Fitting a nanobody to a bacterial rhodanese domain

How can a binder grip a surface where charged side chains, nonpolar patches and exposed backbone lie side by side? Covering nonpolar atoms is usually favorable, but polar groups that lose their water need new partners. That is the problem at this largely loop-built site on a bacterial rhodanese domain-containing protein. All structures and outcomes here are computed, with no affinity measured.

Target: MHKTISTEELKKKLDARGADFILVDVLSKEKYAARHVPGAKNIPETPDYAKTFEAALQVPKETEIAVYCSSSTCHASVRAADTLEKAGYTNVLHYKDGIAGWEQAGLAFTPAE

Starting nanobody: QVQLVESGGSLVQPGGSLRLSCAASGRIYLINVVGWFRQAPGKEREFVAAIEWDGDSTNYADSAKGRFTLSRDNTKNTVYLQMNSLKPDDTAVYYCAASNWGGLSERAYDYAYWGQGTQVTVSS

Modelled complex:
């Protein structure tokens, strides 16, 4: 079971400038381009996700990292979190509610409407 | 932690073009947005344009729309501002800035990291 982060907690972290916190959208490049949580980096889930992640980002293993996909029924983010933990990342959070949770909270996406 | 260096500022005639560069180094993963601001003599610093570091979304000030274009080269950790159809009113020191907040903000105070600036002068 992965540690989770709520929409309210995530918003607080993203608003806390200077924090060494990384948000990762694991959806396809096309879905990310259409809309994403502001400040999210796009590293789409792949079969060898740890390798893909490390090629895209070189961050310390203790860096606080949250991952999300489209909703609580989207499994890509759980698999990504599990893969990162097995690869030695010690501070991985799952934003379970994803895009759907952010939208339900009435929060803005990038790009803006 | 993040260093930004602007280049490409020059003296040009009205109607001319320039491309500004903003090269980033240091802890690149802290960058989520790069913005361009400018400050003319006797004026407050004003927003020009912003681009996502990891995506393609942009925000342009009205004064820049249709004339200025943002792009980036991730292999060089560099953002470019292509400025076309330059006018005397575009004369300013141009600054690039980076934010670890995700909004494509028009407010300078939302940007934590700043370059030293590059002078653009548009004069006949």
């Amino acid at each position: 079971m992965h540690k989770t982060i709520s929409t309210e907690e995530l918003k607080k972290k993203l608003d806390a400038r200077g924090a060494d916190f990384i948000l990762v959208d694991v959806l396809s490049k096309e879905k990310y381009a259409a809309r994403h949580v502001p400040g999210a980096k796009n590293i789409p889930e792949t079969p060898d996700y740890a390798k893909t992640f490390e090629a895209a980002l070189q961050v310390p293993k203790e860096t606080e990292i949250a991952v999300y996909c489209s909703s609580s029924t989207c499994h890509a983010s759980v698999r990504a979190a599990d893969t990162l933990e097995k690869a030695g990342y010690t501070n991985v959070l799952h934003y379970k509610d994803g895009i759907a949770g952010w939208e339900q909270a009435g929060l803005a996406f990038t790009p803006a409407e | 932690q993040v260093q930004l260096v602007e280049s490409g500022g020059s003296l040009v005639q009205p109607g001319g073009s320039l491309r500004l560069s903003c090269a980033a180094s240091g802890r690149i993963y802290l960058i989520n947005v790069v913005g361009w601001f400018r400050q003319a003599p006797g004026k407050e610093r004003e927003f020009v344009a912003a681009i996502e570091w990891d995506g393609d979304s942009t925000n342009y000030a009205d004064s820049a729309k249709g004339r200025f274009t943002l792009s980036r080269d991730n292999t060089k950790n560099t953002v470019y501002l292509q400025m076309n159809s330059l006018k005397p009113d575009d004369t300013a020191v141009y600054y690039c800035a980076a934010s670890n907040w995700g909004g494509l903000s028009e407010r300078a105070y939302d940007y934590a990291y700043w370059g030293q600036g590059t002078q653009v002068t548009v004069s006949s």

Numbering runs sequentially along each chain, without an antibody scheme. Mutations are always in the binder, and each design is made from, and compared with, the running best.

At the start, the binder's CDR1 loop lays Y29 against target I22 and V59 and makes hydrogen bonds to target K41. In CDR2, E52 hydrogen-bonds to target H36 and D54 forms a salt bridge with K41. CDR3 meets target R17.

Problem: Would S57N/Y111H be a stronger or a weaker candidate for binding the target?

Solution: Much weaker, the prediction says. S57 in CDR2 only grazes target T110 and P111, and Y111 in CDR3 grazes target R17. The variant has no reliable modelled pose, and such light contacts do not explain why. The starting design stays.

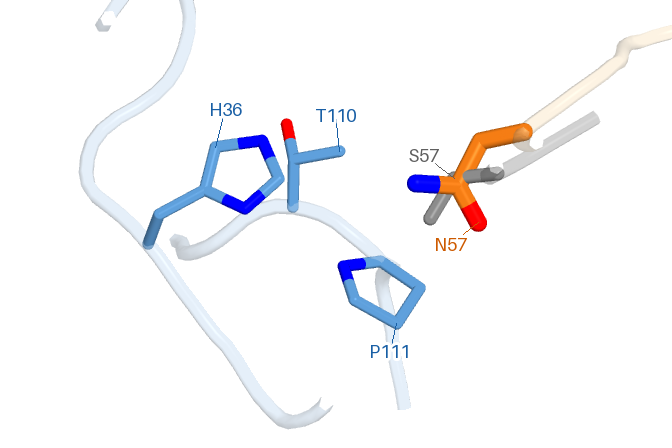
S57N near target H36, T110 and P111, with the old side chain gray, the new one orange and target residues blue. Each close-up shows one of several predicted models, with close polar atoms joined by dashes; the text counts only contacts that most of the models share.

Problem: Give a verdict on L30F: tighter, looser, or the same predicted binding?

Solution: Tighter. L30 in CDR1 hardly reaches target D20, whereas F30 packs against D20, I22, V59 and T63. Neighboring Y29 gains contacts with target L57 and Q58, although N32 loses its hydrogen bond to target K41. The broad ring probably covers a partly nonpolar patch that leucine leaves open. This becomes the running best.

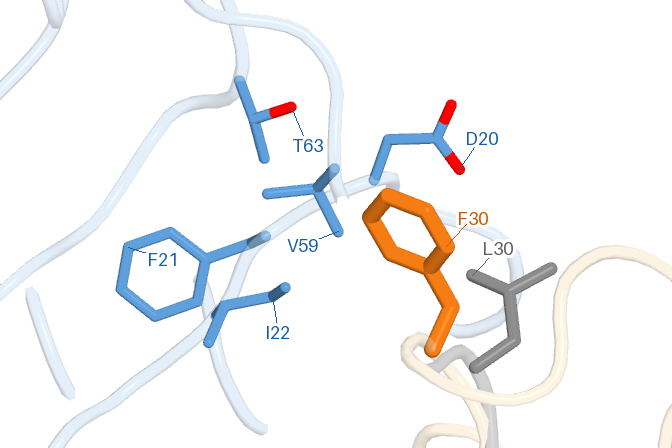
L30F among target D20, F21, I22, V59 and T63.

Problem: Is predicted binding enhanced by F30L/D54I?

Solution: No, it is greatly diminished, and no dependable pose emerges. The pair removes the ring that covers target I22 and V59, along with the carboxylate that pairs with target K41. Both losses plausibly matter, but their shares cannot be separated. F30 and D54 stay.

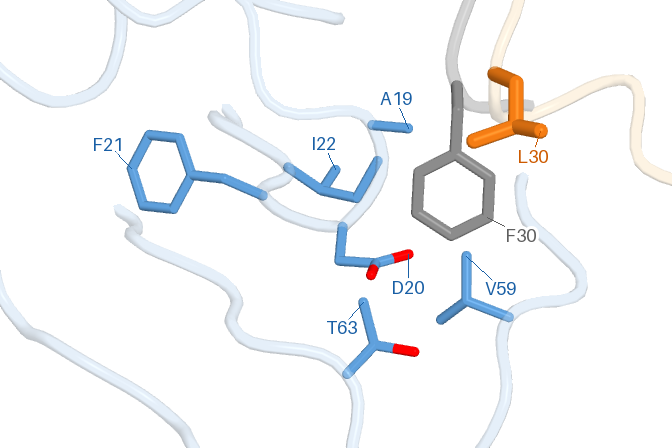
F30L beside target A19, D20, F21, I22, V59 and T63.

Problem: True or false: relative to the running best, N32G/Y109D is predicted to favor binding.

Solution: False; it is expected to disfavor binding strongly. N32 in CDR1 rests on target G39, while glycine holds no lasting contact. In CDR3, D109 makes a backbone hydrogen bond to target R17 that Y109 lacks here, W101 gains target L14 and P38, and N100 loses its packing on R17. The added contacts may reflect a shifted CDR3 rather than a better fit. Neither mutation is kept.

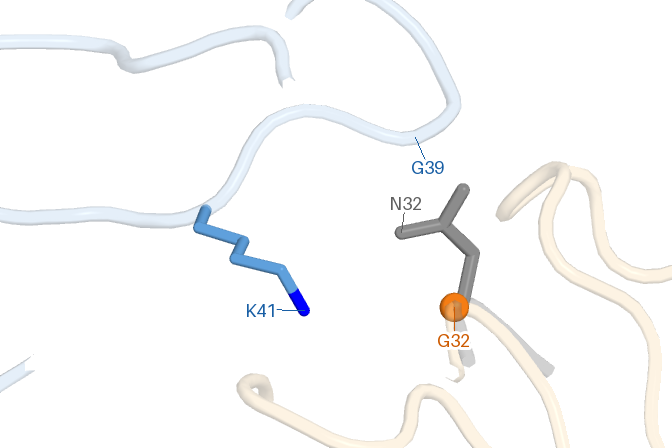
N32G near target G39 and K41.

Problem: Would S57L make a stronger or a weaker candidate?

Solution: Far weaker, it seems. In the running best, S57 lies against target P111, and with leucine the model finds no trustworthy pose. A branched, nonpolar side chain may suit this edge poorly, though the contacts do not reveal the cause. Serine stays.

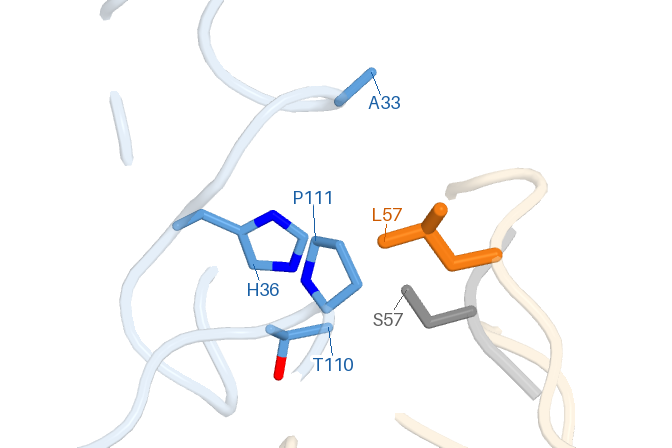
S57L near target A33, H36, T110 and P111.

Problem: Is the verdict on Y29H/N100F tighter, looser, or the same?

Solution: Much looser, by prediction. H29 preserves the tyrosine's contacts with target K41, L57, Q58 and V59. The visible change is in CDR3, where N100 hydrogen-bonds to the backbone of target G18 and A19, while F100 merely leans on G18. A phenyl ring cannot satisfy backbone polar groups, which makes position 100 the likelier cause. The pair is dropped.

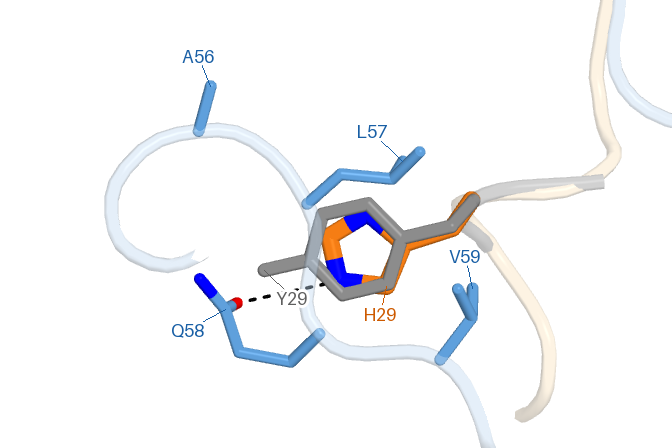
Y29H beside target A56, L57, Q58 and V59.

Problem: Does W101R/G103P enhance predicted binding?

Solution: Yes, it does. W101 in CDR3 offers target D15 a hydrogen bond, while R101 packs against this helix residue, bonds to its backbone and forms a salt bridge. Proline, like the glycine before it, only brushes target P38, but may stiffen the loop. Hydrogen bonds also appear from binder N32, N100 and Y111 to target K41, A16 and R17, respectively. Neither mutation can take sole credit, and both enter the running best.

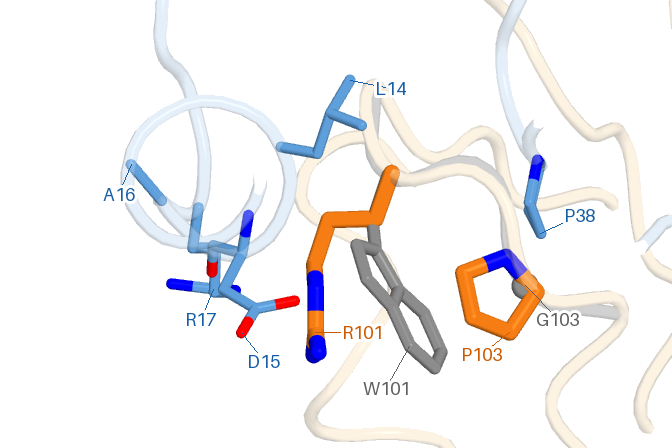
W101R/G103P with target L14, D15, A16, R17 and P38.

Problem: True or false: D54E/R101H would favor binding in the model.

Solution: False; it would disfavor it. E54 retains the salt bridge to target K41. H101 still touches target D15 and adds R17, but the salt bridge to D15 goes, as does binder A112's packing on R17. Those losses or the longer acid at 54 could be responsible. The running best stands.

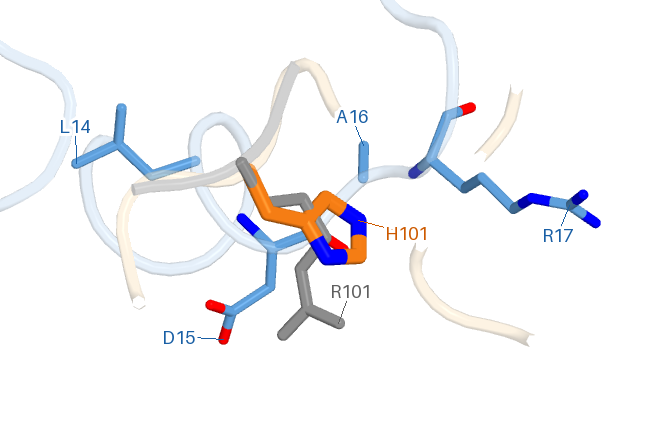
R101H near target L14, D15, A16 and R17.

Problem: Would S57Q/Y109E be a stronger or a weaker candidate?

Solution: Weaker, as modelled. Q57 packs more fully than serine on target T110 and P111. However, Y109 now packs on target R17 and makes a backbone hydrogen bond to it, whereas E109 scarcely reaches it. The bond from N100 to target A16 and the salt bridge from R101 to target D15 also disappear. An acid near an arginine does not guarantee a salt bridge. Both mutations are set aside.

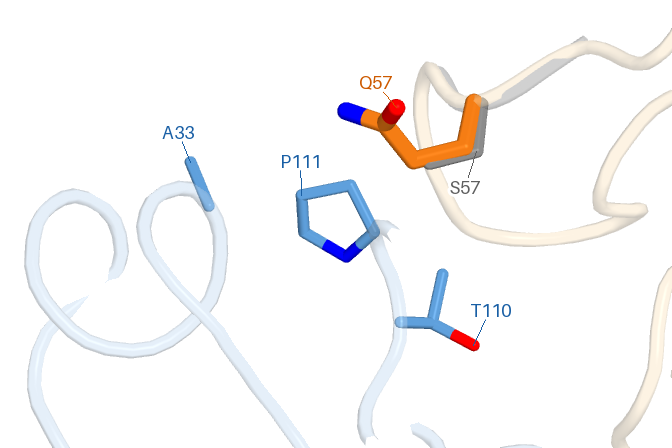
S57Q near target A33, T110 and P111.

Problem: Give a verdict on G102T: tighter, looser, or the same?

Solution: Far looser, in the prediction. G102 in CDR3 skims target P38, G39 and T110, while threonine presses on L14, P38 and G39. In CDR1, I31 and N32 lose their hydrogen bonds to target K41, and F30 trades target V59 for F21. The added bulk seems to lever CDR1 out of place. Glycine stays.

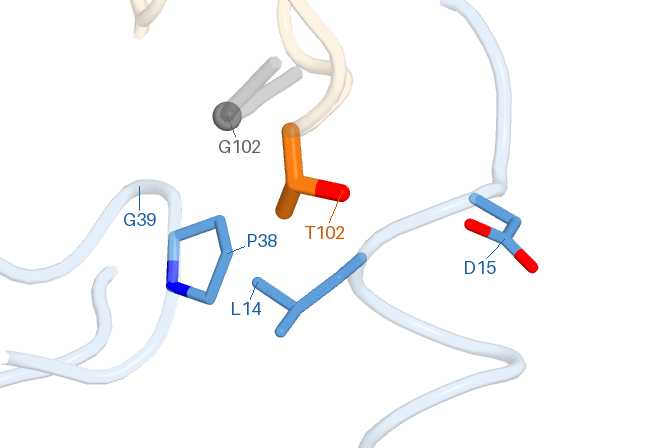
G102T among target L14, D15, P38 and G39.

Problem: Is binding expected to be enhanced by Y29L/R101L?

Solution: No, it is essentially unaltered. L29 keeps the backbone bond to target K41 and the packing on L57, Q58 and V59, but lacks the hydrogen bond to Q58. L101 touches target D15 without any polar bond, and F30 slips off V59. Unless the two effects cancel, the polar ends of Y29 and R101 appear dispensable. The running best is unchanged.

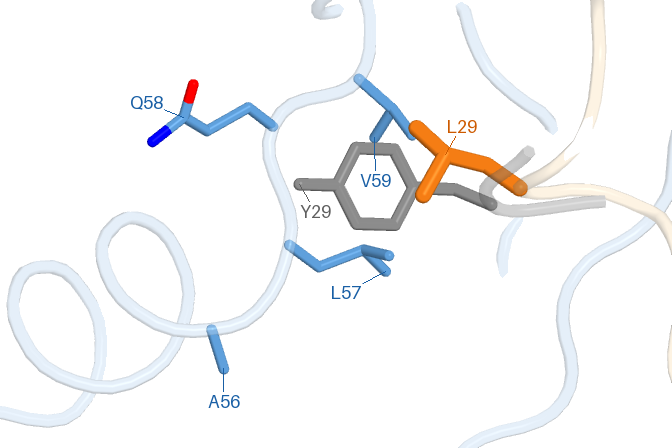
Y29L beside target A56, L57, Q58 and V59.

Problem: True or false: relative to the running best, S57G/Y109H should favor binding.

Solution: False; it is predicted to disfavor binding. G57 gives up serine's faint contact with target P111. H109 keeps the backbone bond to target R17 but no longer packs on it, and neither does A112, although R101 gains target A16. Thinner cover over R17 is one possible explanation. Neither mutation carries forward.

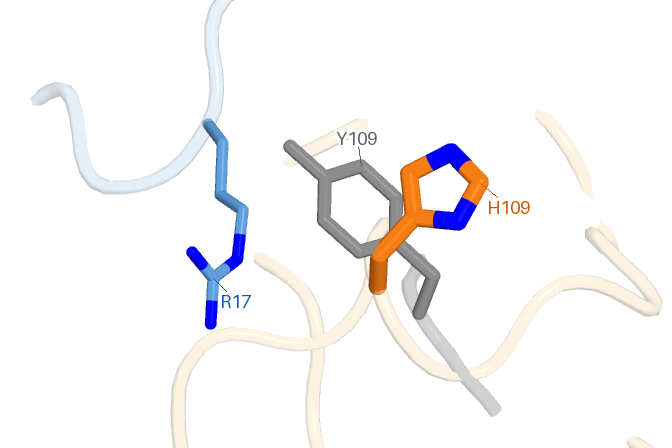
Y109H beside target R17.

Problem: Would D54L make a stronger or a weaker candidate?

Solution: Weaker, it seems. D54 packs against target K41 and pairs with its charge, while leucine, similar in shape but uncharged, makes only glancing contact. Y29 also loses its bond to target Q58, and F30 its contact with V59. This single mutation suggests that the salt bridge helps seat the binder, so D54 stays.

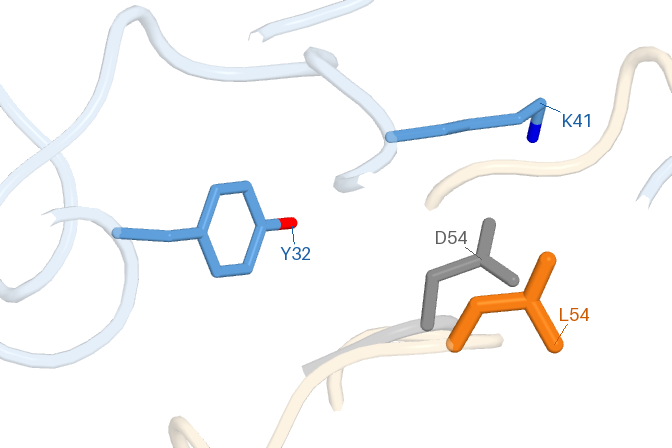
D54L near target Y32 and K41.

Problem: What is the verdict on N100D/Y109F: tighter, looser, or the same predicted binding?

Solution: Looser. F109 keeps the tyrosine's contacts with target R17. N100 bonds to the backbone of target A16, G18 and A19, but D100 retains only G18, probably because a carboxylate cannot donate hydrogen bonds. R101 loses its packing and salt bridge with target D15 and approaches the like charge of R17. Binder D110 gains a salt bridge to R17 as Y111 loses its bond there. The pair is discarded.

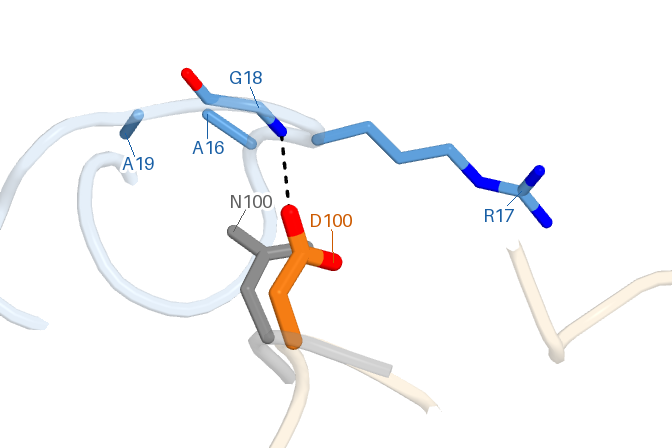
N100D beside target A16, R17, G18 and A19.

Problem: Does Y109A/Y111K enhance binding in the model?

Solution: No, it diminishes it sharply, leaving no credible pose. Both tyrosines make backbone hydrogen bonds to target R17, and Y109 also packs against it. Removing two rings while placing a positive charge near that arginine may unsettle this part of CDR3. Both tyrosines stay.

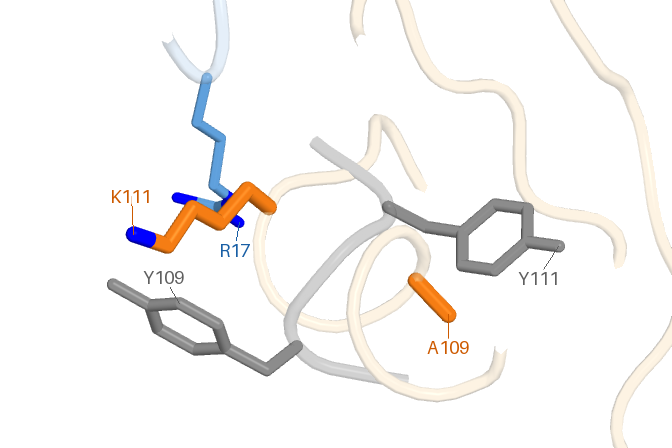
Y109A/Y111K near target R17, with the variant laid onto the earlier design's pose.

Problem: True or false: F30Y/G102F is predicted to favor binding.

Solution: False; it would strongly disfavor it, and no convincing pose is found. Tyrosine adds a hydroxyl to the ring packed against target I22 and V59. Phenylalanine puts a large ring where G102 skims target P38 and G39. Given the result with threonine, crowding at 102 could suffice, so the hydroxyl's effect remains unknown. Neither is adopted.

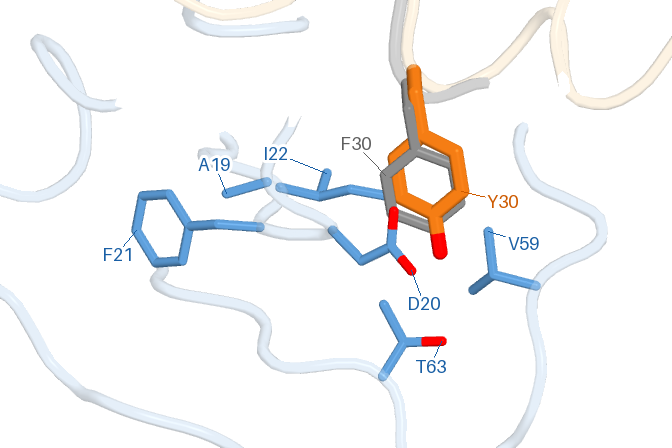
F30Y among target A19, D20, F21, I22, V59 and T63.

Problem: Would F30K/D110W be a stronger or a weaker candidate?

Solution: Much weaker, by prediction. K30 leaves the patch around target I22 and V59 and only grazes G18, A19 and D20. Y29 shifts onto I22 and loses target L57 and Q58. W110 gives up the aspartate's light touch on target R17, while binder R101 moves against that like charge. Losing the ring at 30 probably accounts for much of the decline. The running best holds.

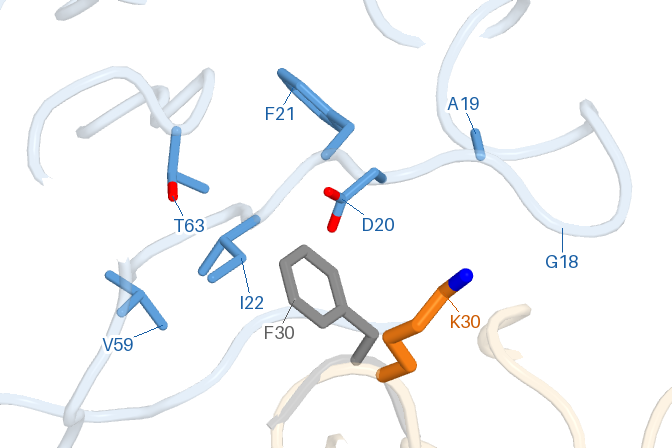
F30K near target G18, A19, D20, F21, I22, V59 and T63.

Problem: Give a verdict on N100R/A112D: tighter, looser, or the same?

Solution: Tighter, the model predicts. R100 replaces the asparagine's backbone bonds to target A16, G18 and A19 with bonds to R17 and A19, and adds a salt bridge to D20. A112 only packs on target R17, whereas D112 pairs with its charge. D110 takes over from Y111 in making a backbone bond to R17, while R101 loses its polar bonds to target D15 and sits near R17. The two new charge pairs apparently outweigh these costs, though neither is tested alone. Both mutations are kept.

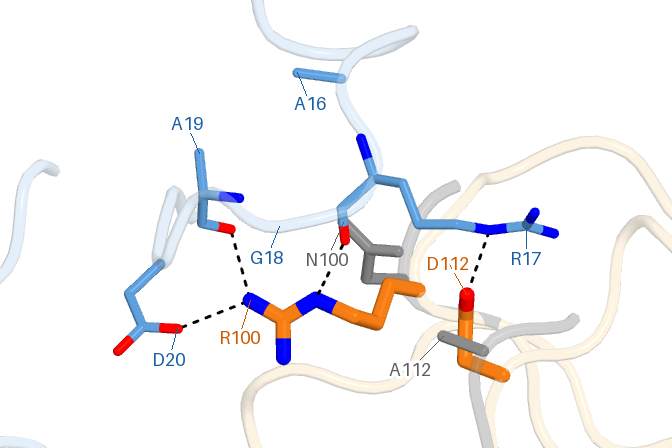
N100R/A112D with target A16, R17, G18, A19 and D20.

This last design is the best overall. It carries L30F/N100R/W101R/G103P/A112D, has a confidently modelled interface, and is predicted to bind far better than the start.

Final nanobody: QVQLVESGGSLVQPGGSLRLSCAASGRIYFINVVGWFRQAPGKEREFVAAIEWDGDSTNYADSAKGRFTLSRDNTKNTVYLQMNSLKPDDTAVYYCAASRRGPLSERAYDYDYWGQGTQVTVSS

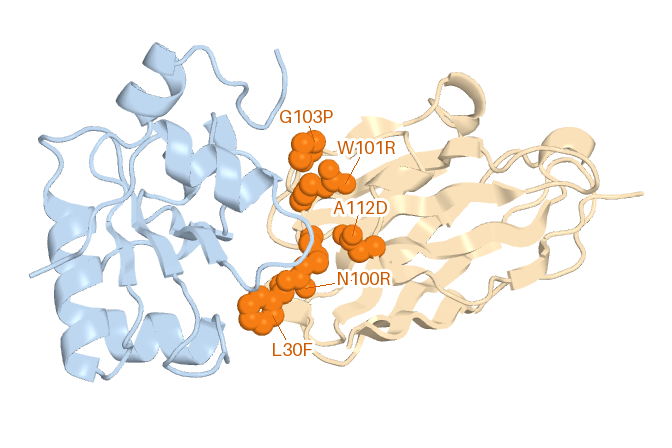
The final complex, with the target pale blue, the binder pale orange and side chains that differ from the start as orange spheres.

What does this target want? The predictions favor phenylalanine at binder position 30, covering target D20, I22, V59 and T63. Beside it, position 29 packs on target L57, Q58 and V59, where tyrosine serves and leucine may too. Target K41 is best met by an acid at 54, with hydrogen bonds from the backbone of 29 and 31 and from N32. Binder E52, never varied, holds target H36.

Along the target loop from R17 to D20, the predictions favor a hydrogen-bond donor at binder 100 and complementary charges: R100 for D20, together with D112 for R17. Tyrosines at 109 and 111 are worth retaining. R101 and P103 help as a pair, although the final interface does without a salt bridge to target D15.

The predictions argue against bulk at 102, leucine at 57 and loss of the acid at 54. Designs with lysine at 30, or with phenylalanine or aspartate at 100, also fare poorly, though always alongside another mutation. Extra contacts are worth little here if they displace the CDR1 packing or the bonds around target K41.